This document is about a nanobody of 112 residues and the surface it is modelled to hold on the ribonuclease P protein component from Syntrophothermus, the protein partner of the RNA in an enzyme that matures transfer RNA. Everything here, structures and outcomes alike, is computed; no assay has tested whether any of these designs binds. Residues in both chains are numbered sequentially along the sequences shown.

Target sequence: MLKSDQRLRKRKDFEKVYSKGKKVFGRYLILYVGENAAGKNRYGIVASKKVGKAVIRNKSRRRVREVARTLDSKLRQGYDVIVIVKPLCREADFASVKSDYERLLKRSKLLK

Starting design: EVQLVESGGGLVQAGGSLRLSCVASGIGPNLEFMAWYRQPPGNERDWVATILIELLLYADSVKGRFTVSRDNAKNTLYLQMNSLEPEDTATYYCWDIEDAIWGQGTLVTVSS

The predicted pose of the binder on its target:
């Protein structure tokens, strides 16, 4: 489970990522990545209604949140990461989502 | 296959207002993840505003003056621009985040 202080919540923090951050596009996910001053990574996970009804969207977000938790220790710290869940993600298993996320982390240079 | 067409640009005096429109067409447009960018003459594209589902995000330079909204029945994204300044002169583009598609742009010129 991601800790409370690893959740990106404030509107102004999202705005910083969009203003100065890097965007990378994957099969299942889109990442927006920007530096922060908190010294640790924070994650905002967003899924559109195209992913499905609430139950499906919540399952998809939960899977992505678990993937992010498992990889956090392998990342450089001090970044805010917005993860947009694409509709195809609802059909993907955990390993496929994790592989996609790892590729995007490499492109955004967050992997140690 | 999503296509985006911006309109509503033109010449306006400082202090004036304009409303830009971005009409989305094609298979399955979704206005939940949309953004406005602008490119001042001779400069790079700058982020202006983003919609993430219900979350509305703005660049500091436009807060309090610009409002983004959408009409899902018309598949149209709007940018209401008030209290325009000469520094707002730019070509304005809408951006579909999920499909990675730019519109063609609409020119806004603000004279002093």
């Amino acid at each position: 489970m991601l800790k409370s202080d690893q959740r990106l919540r404030k509107r102004k923090d999202f705005e910083k990522v969009y203003s100065k951050g890097k965007k990378v596009f994957g099969r299942y996910l889109i990442l927006y990545v920007g530096e922060n001053a908190a010294g640790k990574n924070r994650y905002g996970i967003v899924a559109s209604k195209k992913v499905g009804k609430a139950v499906i969207r919540n399952k998809s977000r939960r899977r992505v949140r678990e993937v992010a938790r498992t990889l956090d220790s392998k990342l450089r710290q001090g970044y805010d990461v917005i993860v947009i869940v694409k509709p195809l993600c609802r059909e993907a298993d955990f390993a496929s989502v994790k592989s996609d996320y790892e590729r995007l982390l490499k492109r955004s240079k967050l992997l140690k | 296959e999503v296509q985006l067409v911006e309109s509503g640009g033109g010449l306006v005096q400082a202090g004036g207002s304009l409303r830009l429109s971005c009409v989305a067409s094609g298979i399955g447009p979704n206005l939940e993840f949309m953004a406005w960018y602008r490119q001042p003459p001779g400069n790079e594209r700058d982020w202006v505003a983003t919609i993430l589902i219900e979350l509305l995000l703005y660049a500091d330079s436009v807060k309090g003056r610009f409002t983004v909204s959408r009409d899902n029945a018309k598949n149209t994204l709007y940018l209401q621009m008030n209290s325009l300044e000469p520094e707002d002169t730019a070509t304005y583009y809408c951006w579909d985040i999920e499909d990675a598609i730019w519109g063609q742009g609409t020119l806004v010129t603000v004279s002093s």

The starting design sits across a helix, neighboring strands and a lysine-bearing turn of the target, using all three CDR loops and some framework. In CDR1, the binder's E32 rests against target S48 and K49 and its side chain hydrogen-bonds to the backbone of K49, while F33 lies among V46, A47, S48 and I84. N30 touches target K50, and the backbone of G28 hydrogen-bonds to the same lysine. CDR2 is mostly greasy: T50 and L52 meet Y18, I53 meets V46, L55 covers R11 and F14, and L57 lies over F14, E15 and Y18. The backbone of Y58 hydrogen-bonds to E15. From the framework, W47 sits against E15, Y18 and S19, and K63 forms a salt bridge with E15. In CDR3, W95 and A100 touch F25, I97 touches Y32, and E98 hydrogen-bonds to S48. The target side is thus a mix of oily and aromatic patches bordered by positive charge, with E15 as a lone acid.

Trial 1 makes the swap E32->G in CDR1. It ranks worse than the starting design, which remains the parent sequence. Before the swap, E32 lies against S48 and K49 and holds the backbone of K49. Glycine has no side chain to do either job, and the model no longer settles on a clear placement for the binder, so new contacts can't be read. The likely reason is the loss of an acidic group beside a lysine pair.

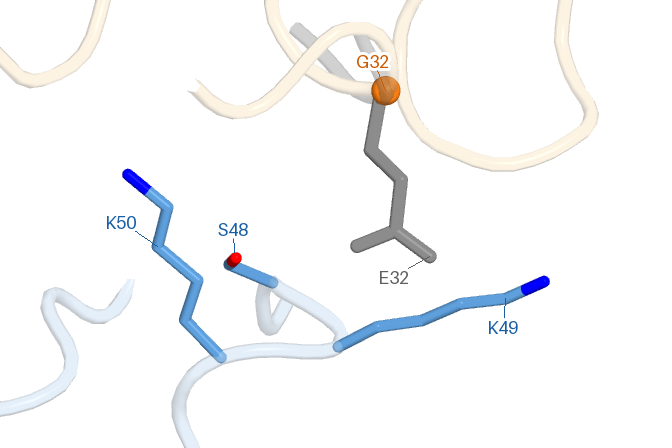
Close-up of E32->G, with the old side chain gray, the new residue orange and target residues S48, K49 and K50 blue. Throughout, dashed lines are the polar contacts of just the one model drawn; a bond that most other predictions lack is treated as absent in the text.

Trial 2 pairs T50->V in CDR2 with E98->K in CDR3. The predicted effect is negative, and the parent sequence is still the starting design. T50 touches the ring of target Y18, and E98 hydrogen-bonds to S48. With both swaps in place the modelled pose is again uncertain, so neither residue's new surroundings can be described. Placing a lysine near target K50 probably invites charge repulsion, but the trial can't say how much of the drop belongs to either swap.

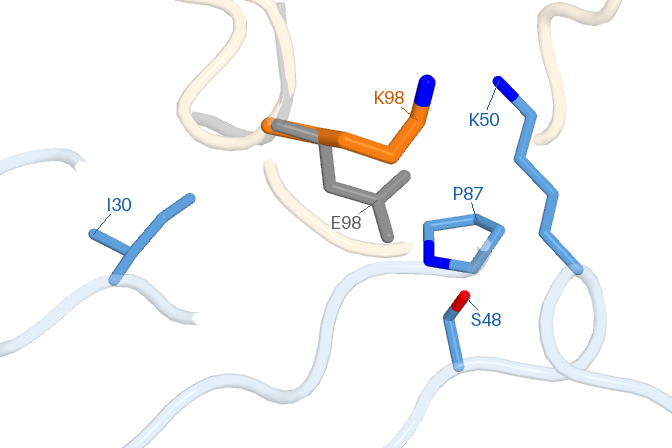
Close-up of E98->K, laid onto the earlier design's pose, near target residues I30, S48, K50 and P87.

Trial 3 makes the swap L55->M in CDR2. Predicted binding is improved by a large margin, and M55 is carried into the parent sequence. The new side chain keeps the neighbors of the old one, target R11 and F14. Elsewhere, E32 gains a salt bridge with K49 and gives up its packing against S48. Methionine is unbranched and flexible, which may let it settle better against the aromatic ring, but the contacts alone don't account for so large a gain.

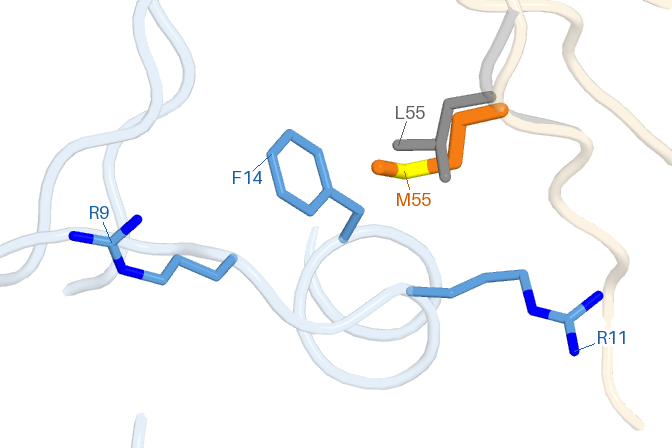
Close-up of L55->M beside target residues R9, R11 and F14.

Trial 4 joins N30->D in CDR1 with I97->E in CDR3. Together they score above the parent sequence, and both are carried forward. I97 has only loose contact with a mostly oily and aromatic group, Y18, F25, I30, Y32 and I84; E97 instead hydrogen-bonds to Y32 and rests against it. N30 lies on target K50, whereas D30 is only lightly in touch with that lysine. Around them, E32 trades its salt bridge with K49 for a hydrogen bond and packing at S48, and L52 reaches V46, while the backbone bond from G28 to K50 and the contact between F33 and A47 disappear. Added negative charge plausibly suits this basic surface, though the two swaps can't be credited separately.

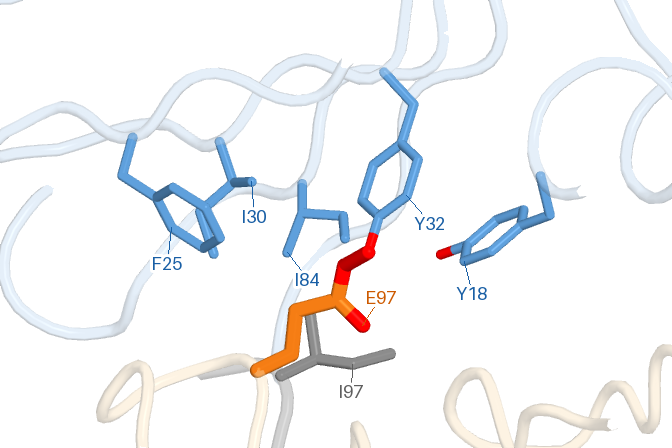
Close-up of I97->E beside target residues Y18, F25, I30, Y32 and I84.

Trial 5 makes the swap F33->I in CDR1. It ranks better than its parent, so I33 joins the parent sequence. Both side chains lie against target S48 and I84. The surroundings shift: E98 now hydrogen-bonds to S48 and touches K50, and I53 moves from K49 to S48, while E32 loses its hydrogen bond to S48 and L52 its contact with I84. A smaller greasy side chain may simply fit this spot with less strain than a phenyl ring.

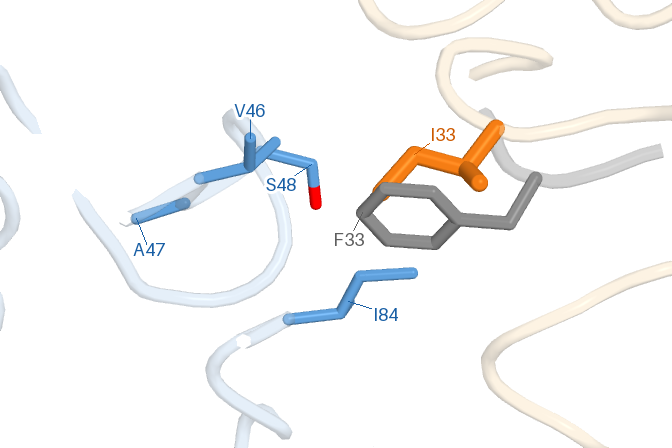
Close-up of F33->I beside target residues V46, A47, S48 and I84.

Trial 6 combines L52->M and L56->K, both in CDR2. The pair is expected to reduce affinity, and the parent sequence is kept. L52 sits on target F14 and V46; M52 keeps both and adds Y18. L56 is only lightly in touch with R11 and E15, and at K56 the backbone forms a hydrogen bond to R11. E32 also regains a salt bridge with K49. The contact list looks richer, so it doesn't explain the drop; a positive side chain brought near R11 is one plausible cost, but the swaps aren't separated.

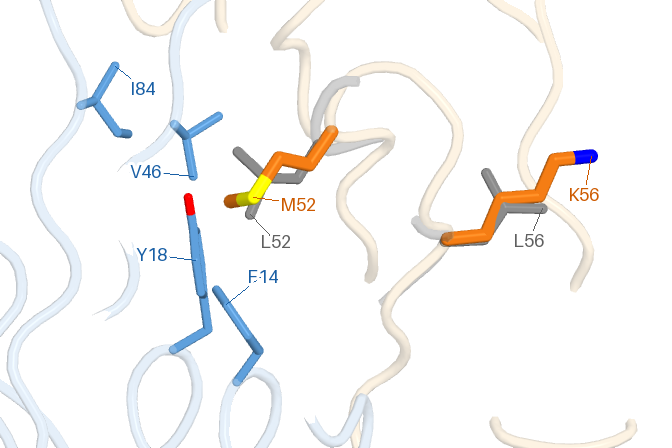
Close-up of L52->M and L56->K beside target residues F14, Y18, V46 and I84.

Trial 7 combines I33->L in CDR1 with T50->R in CDR2. It scores far below the parent sequence, which is unchanged. L33 keeps I84 but leaves S48. T50 touches Y18, whereas R50 hydrogen-bonds to Y32 and lies close to target K23, a residue of like charge. D30 gains a salt bridge with K49 and L52 gains Y18, but L57 leaves F14 and the backbone of Y58 loses its hydrogen bond to E15. Repulsion between R50 and K23 is a reasonable suspect, though two swaps are in play.

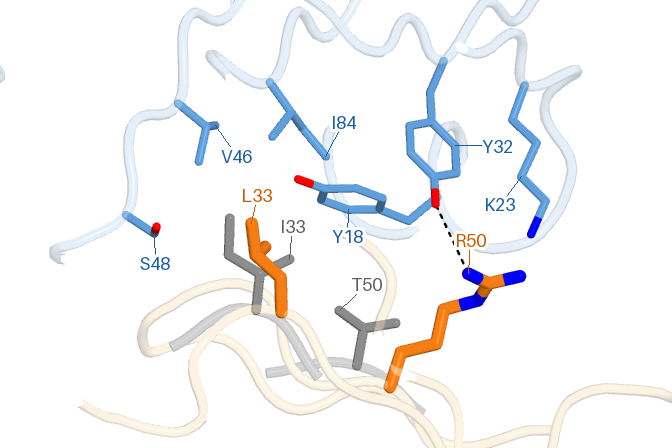
Close-up of I33->L and T50->R beside target residues Y18, K23, Y32, V46, S48 and I84.

Trial 8 combines E32->D in CDR1 with E97->Q in CDR3. Predicted binding is essentially unchanged, and the parent sequence stands. E32 holds the K49 backbone and rests on S48 and K49; the shorter D32 only grazes those two residues. E97 hydrogen-bonds to Y32 and lies against Y32 and I84, while Q97 hydrogen-bonds to both Y18 and Y32 and lies against Y18. The new polar contacts at Q97 may offset what D32 gives up.

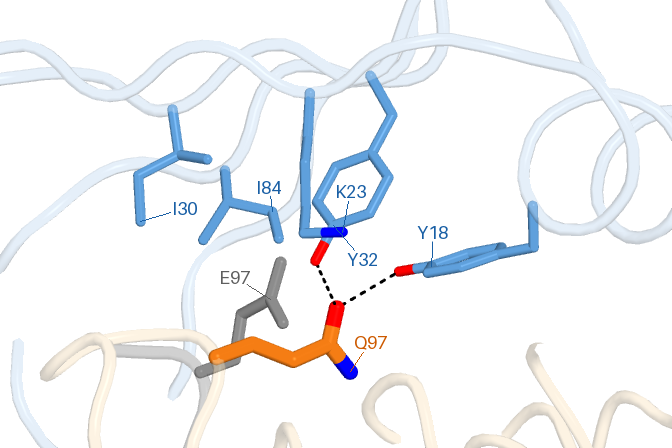
Close-up of E97->Q beside target residues Y18, K23, I30, Y32 and I84.

Trial 9 makes the swap I53->L in CDR2. It ranks level with the parent sequence, which is not replaced. I53 touches target V46 and S48, and L53 keeps both while adding A47. In exchange, M55 loses its contact with R11. Leucine and isoleucine are equal in size and similarly greasy, so a near tie is unsurprising.

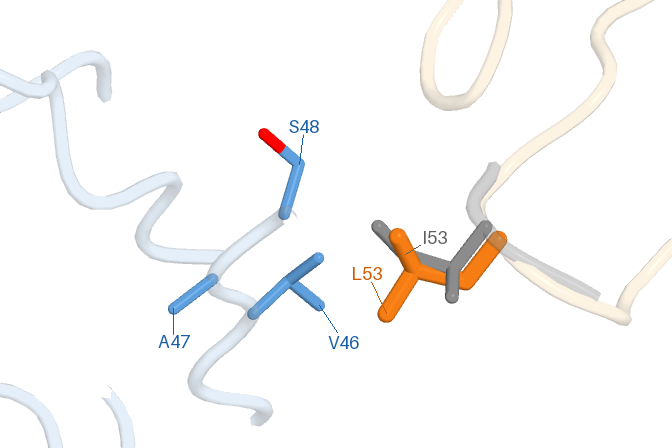
Close-up of I53->L beside target residues V46, A47 and S48.

Trial 10 makes the swap L52->F in CDR2. The predicted effect is negative, and L52 stays. Leucine here meets F14 and V46. Phenylalanine keeps them and spreads to Y18, I82 and I84, while D30 picks up a hydrogen bond to the backbone of K50. More contact comes with a worse rank, so the list doesn't explain the result; the larger ring may be costly to fit in.

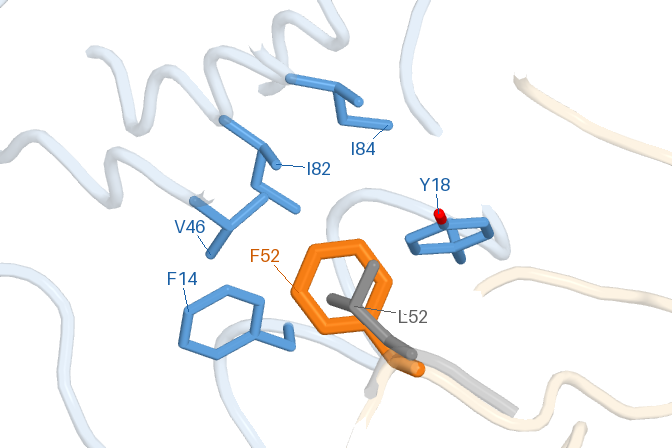
Close-up of L52->F beside target residues F14, Y18, V46, I82 and I84.

Trial 11 makes the swap T50->W in CDR2. It scores below the parent sequence, and T50 is retained. The small threonine touches only Y18, while W50 covers Y18, Y32 and I82. Several hydrogen bonds appear alongside it: D30 to the backbone of K50, and both Y37 and E97 to Y18. Against that, L57 leaves Y18, W95 leaves F25 and E97 leaves I84. The likely reading is that a side chain this large displaces neighbors that already fit.

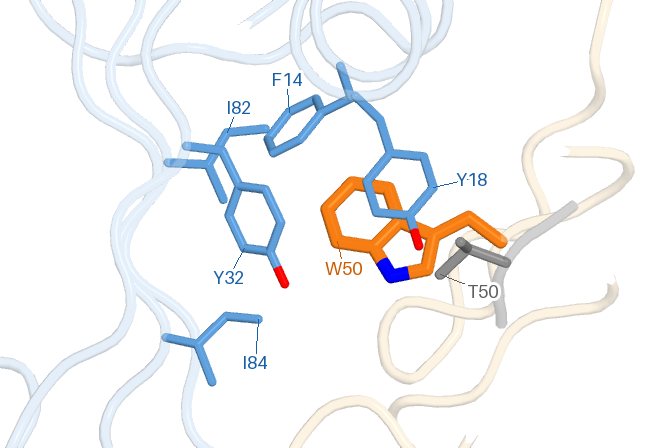
Close-up of T50->W beside target residues F14, Y18, Y32, I82 and I84.

Trial 12 makes the swap P29->M in CDR1. Predicted binding is about the same, and the parent sequence keeps P29. The proline has no lasting contact with the target; M29 reaches K50 and lies against it. A greasy side chain touching a charged, probably water-exposed lysine may bring little net benefit.

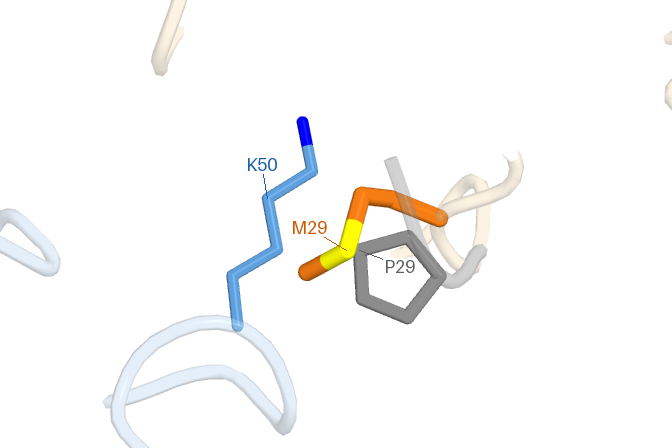
Close-up of P29->M beside target residue K50.

Trial 13 makes the swap I33->Y in CDR1. It ranks far worse, and I33 stays in the parent sequence. Isoleucine lies against S48 and I84. Tyrosine keeps those, adds V46, and hydrogen-bonds to the backbone of V46, A47 and S48, which on paper looks generous. Yet I53 loses S48, and the salt bridge between D99 and target K50 is gone. The bulk of a polar aromatic probably costs more here than its new bonds return, in line with phenylalanine having scored below isoleucine at this position.

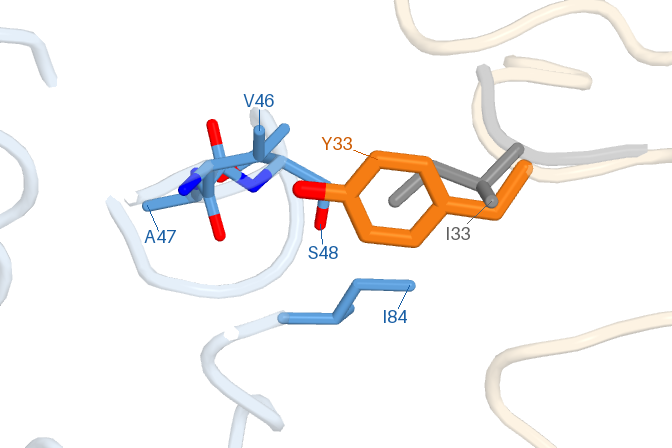
Close-up of I33->Y beside target residues V46, A47, S48 and I84.

Trial 14 makes the swap L57->F in CDR2. It is expected to reduce affinity, so L57 is kept. Leucine and phenylalanine touch the same three target residues, F14, E15 and Y18. Nearby, L52 gains Y18 and W47 loses E15. These modest changes don't settle the matter, though the extra size of the ring may crowd a place that leucine already fills.

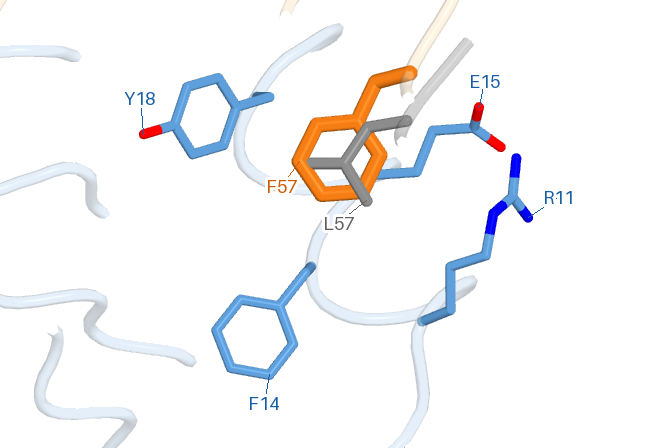
Close-up of L57->F beside target residues R11, F14, E15 and Y18.

Trial 15 combines I33->L in CDR1 with A100->P in CDR3. The pair scores about level with the parent sequence, which doesn't change. L33 keeps S48 and gives up I84, while P100 rests on F25, which A100 only grazes. D30 gains a salt bridge with K49, but D99 loses its own with K50, and E97 shifts its packing from Y32 and I84 to Y18. Gains and losses of similar kind may cancel. Leucine at 33 also appears in the far worse trial 7, so this result hints that T50->R carries more of that penalty, without proving it.

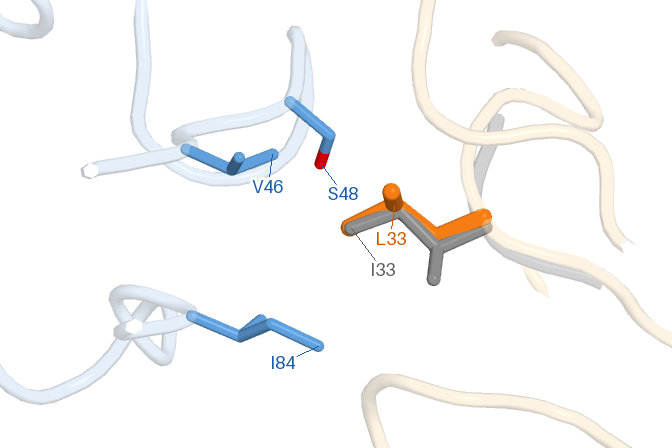
Close-up of I33->L beside target residues V46, S48 and I84.

Trial 16 makes the swap L56->F in CDR2. There is no real change in predicted binding, and L56 remains. Either side chain makes only faint contact with R11 and E15. With so little contact before and after, the size of the side chain probably has little to act on.

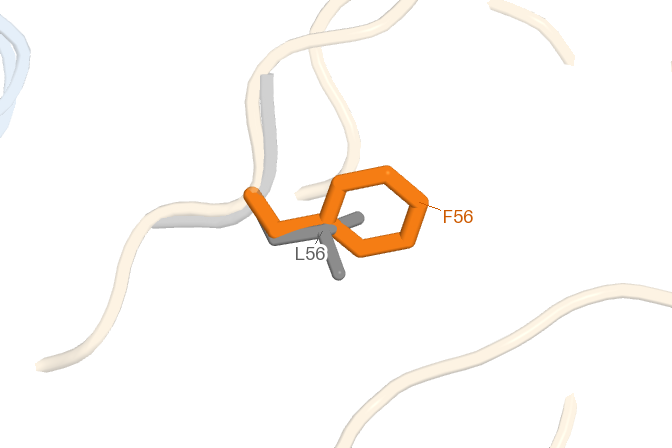
Close-up of L56->F, where no target residue is close enough to be drawn.

Trial 17 combines L56->Q in CDR2 with A100->E in CDR3. It ranks about even with the parent sequence, which is retained. Q56 stays at the same faint distance from R11 and E15 as leucine. E100 does more than alanine: it lies against F25 and forms a salt bridge with target K86. That the bridge brings no visible gain may reflect the cost of stripping water from two charged groups.

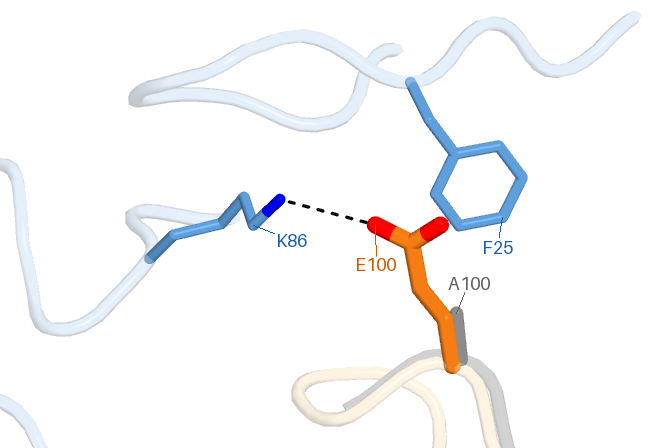
Close-up of A100->E beside target residues F25 and K86.

Trial 18 combines D30->N in CDR1 with L57->V in CDR2. Predicted binding is reduced, and neither swap is kept. N30 settles against K50, where D30 only brushes K49 and K50, and E32 gains a salt bridge with K49. V57 still touches E15 but no longer reaches F14 or Y18. The shorter side chain's lost greasy contact is a likely cause, though the removal of a negative charge at position 30 may contribute, and the trial can't divide the two.

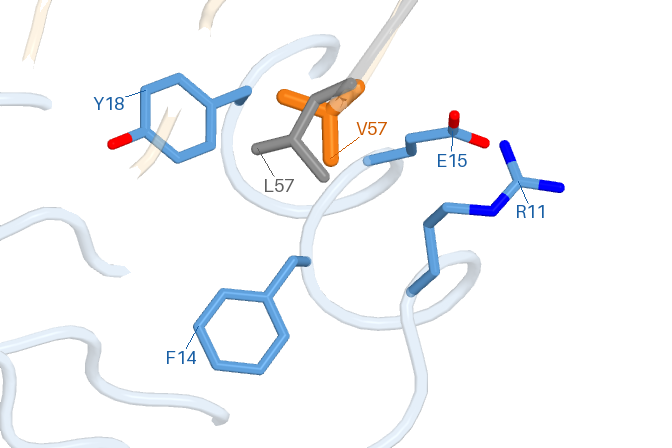
Close-up of L57->V beside target residues R11, F14, E15 and Y18.

Trial 19 makes the swap E32->D in CDR1, this time alone. It scores on a par with the parent sequence, and E32 stays. D32 keeps the hydrogen bond to the backbone of K49 and the contact with S48, but not the packing on K49. D30 moves onto K49, while E98 leaves K50. Since aspartate carries the same charge as glutamate, the acid probably matters more here than its exact length.

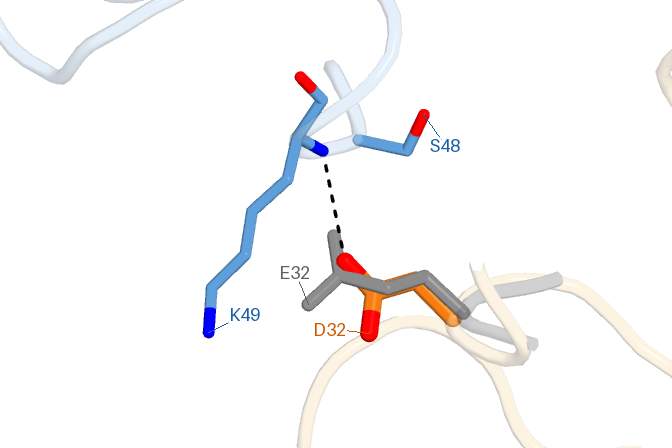
Close-up of E32->D beside target residues S48 and K49.

The best design overall is therefore the parent sequence left by trial 5, which differs from the start by N30->D, F33->I, L55->M and I97->E. It ranks far better than the starting design, and its modelled interface is confident.

Final design: EVQLVESGGGLVQAGGSLRLSCVASGIGPDLEIMAWYRQPPGNERDWVATILIEMLLYADSVKGRFTVSRDNAKNTLYLQMNSLEPEDTATYYCWDEEDAIWGQGTLVTVSS

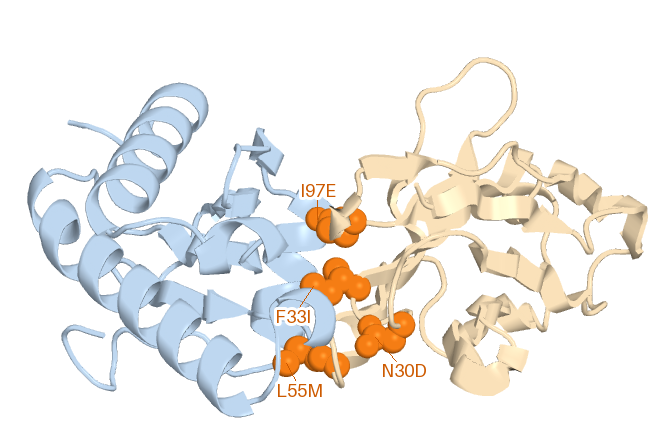
The whole final complex, with the target pale blue, the binder pale orange and the side chains that differ from the start shown as orange spheres.

What this target seems to want, as far as the predictions go, is a snug greasy center with acids around it. CDR2 supplies much of the center. Position 55 favors methionine over leucine against R11 and F14, the clearest single gain. Position 57 favors leucine over F14, E15 and Y18: phenylalanine alone ranks worse, and valine does too, though only alongside D30->N. Position 52 favors leucine, since phenylalanine ranks worse and methionine does no better in a pair. Position 53 accepts isoleucine or leucine against V46 and S48. Position 50 favors the small threonine beside Y18; tryptophan alone ranks worse, and valine and arginine appear only in pairs that lose ground.

In CDR1, position 33 calls for a compact aliphatic side chain near S48 and I84. Isoleucine ranks above phenylalanine and far above tyrosine, and leucine looks tolerable. Position 32 needs an acid facing S48 and K49, either glutamate or aspartate, and glycine is a poor choice. In CDR3, E97 meets Y32, E98 meets S48 and K50, and D96 and D99 form salt bridges with K50. The acids at 30 and 97 arrive together, so their separate worth is unknown, and glutamine at 97 holds level in a pair.

The framework's W47 and K63, with the backbone of Y58, gather around E15, the one place here where a positive binder charge is well matched; none of the three is varied, so their value is inferred from contacts. Positions 29, 56 and 100 offer little leverage in the swaps tried. The predictions favor avoiding added positive charge near K23, K50 or R11, though each such swap was tested only in a pair, and avoiding bulky rings at 33, 50, 52 and 57. They also caution against judging a swap by its contacts alone: several that touch more of the target rank worse.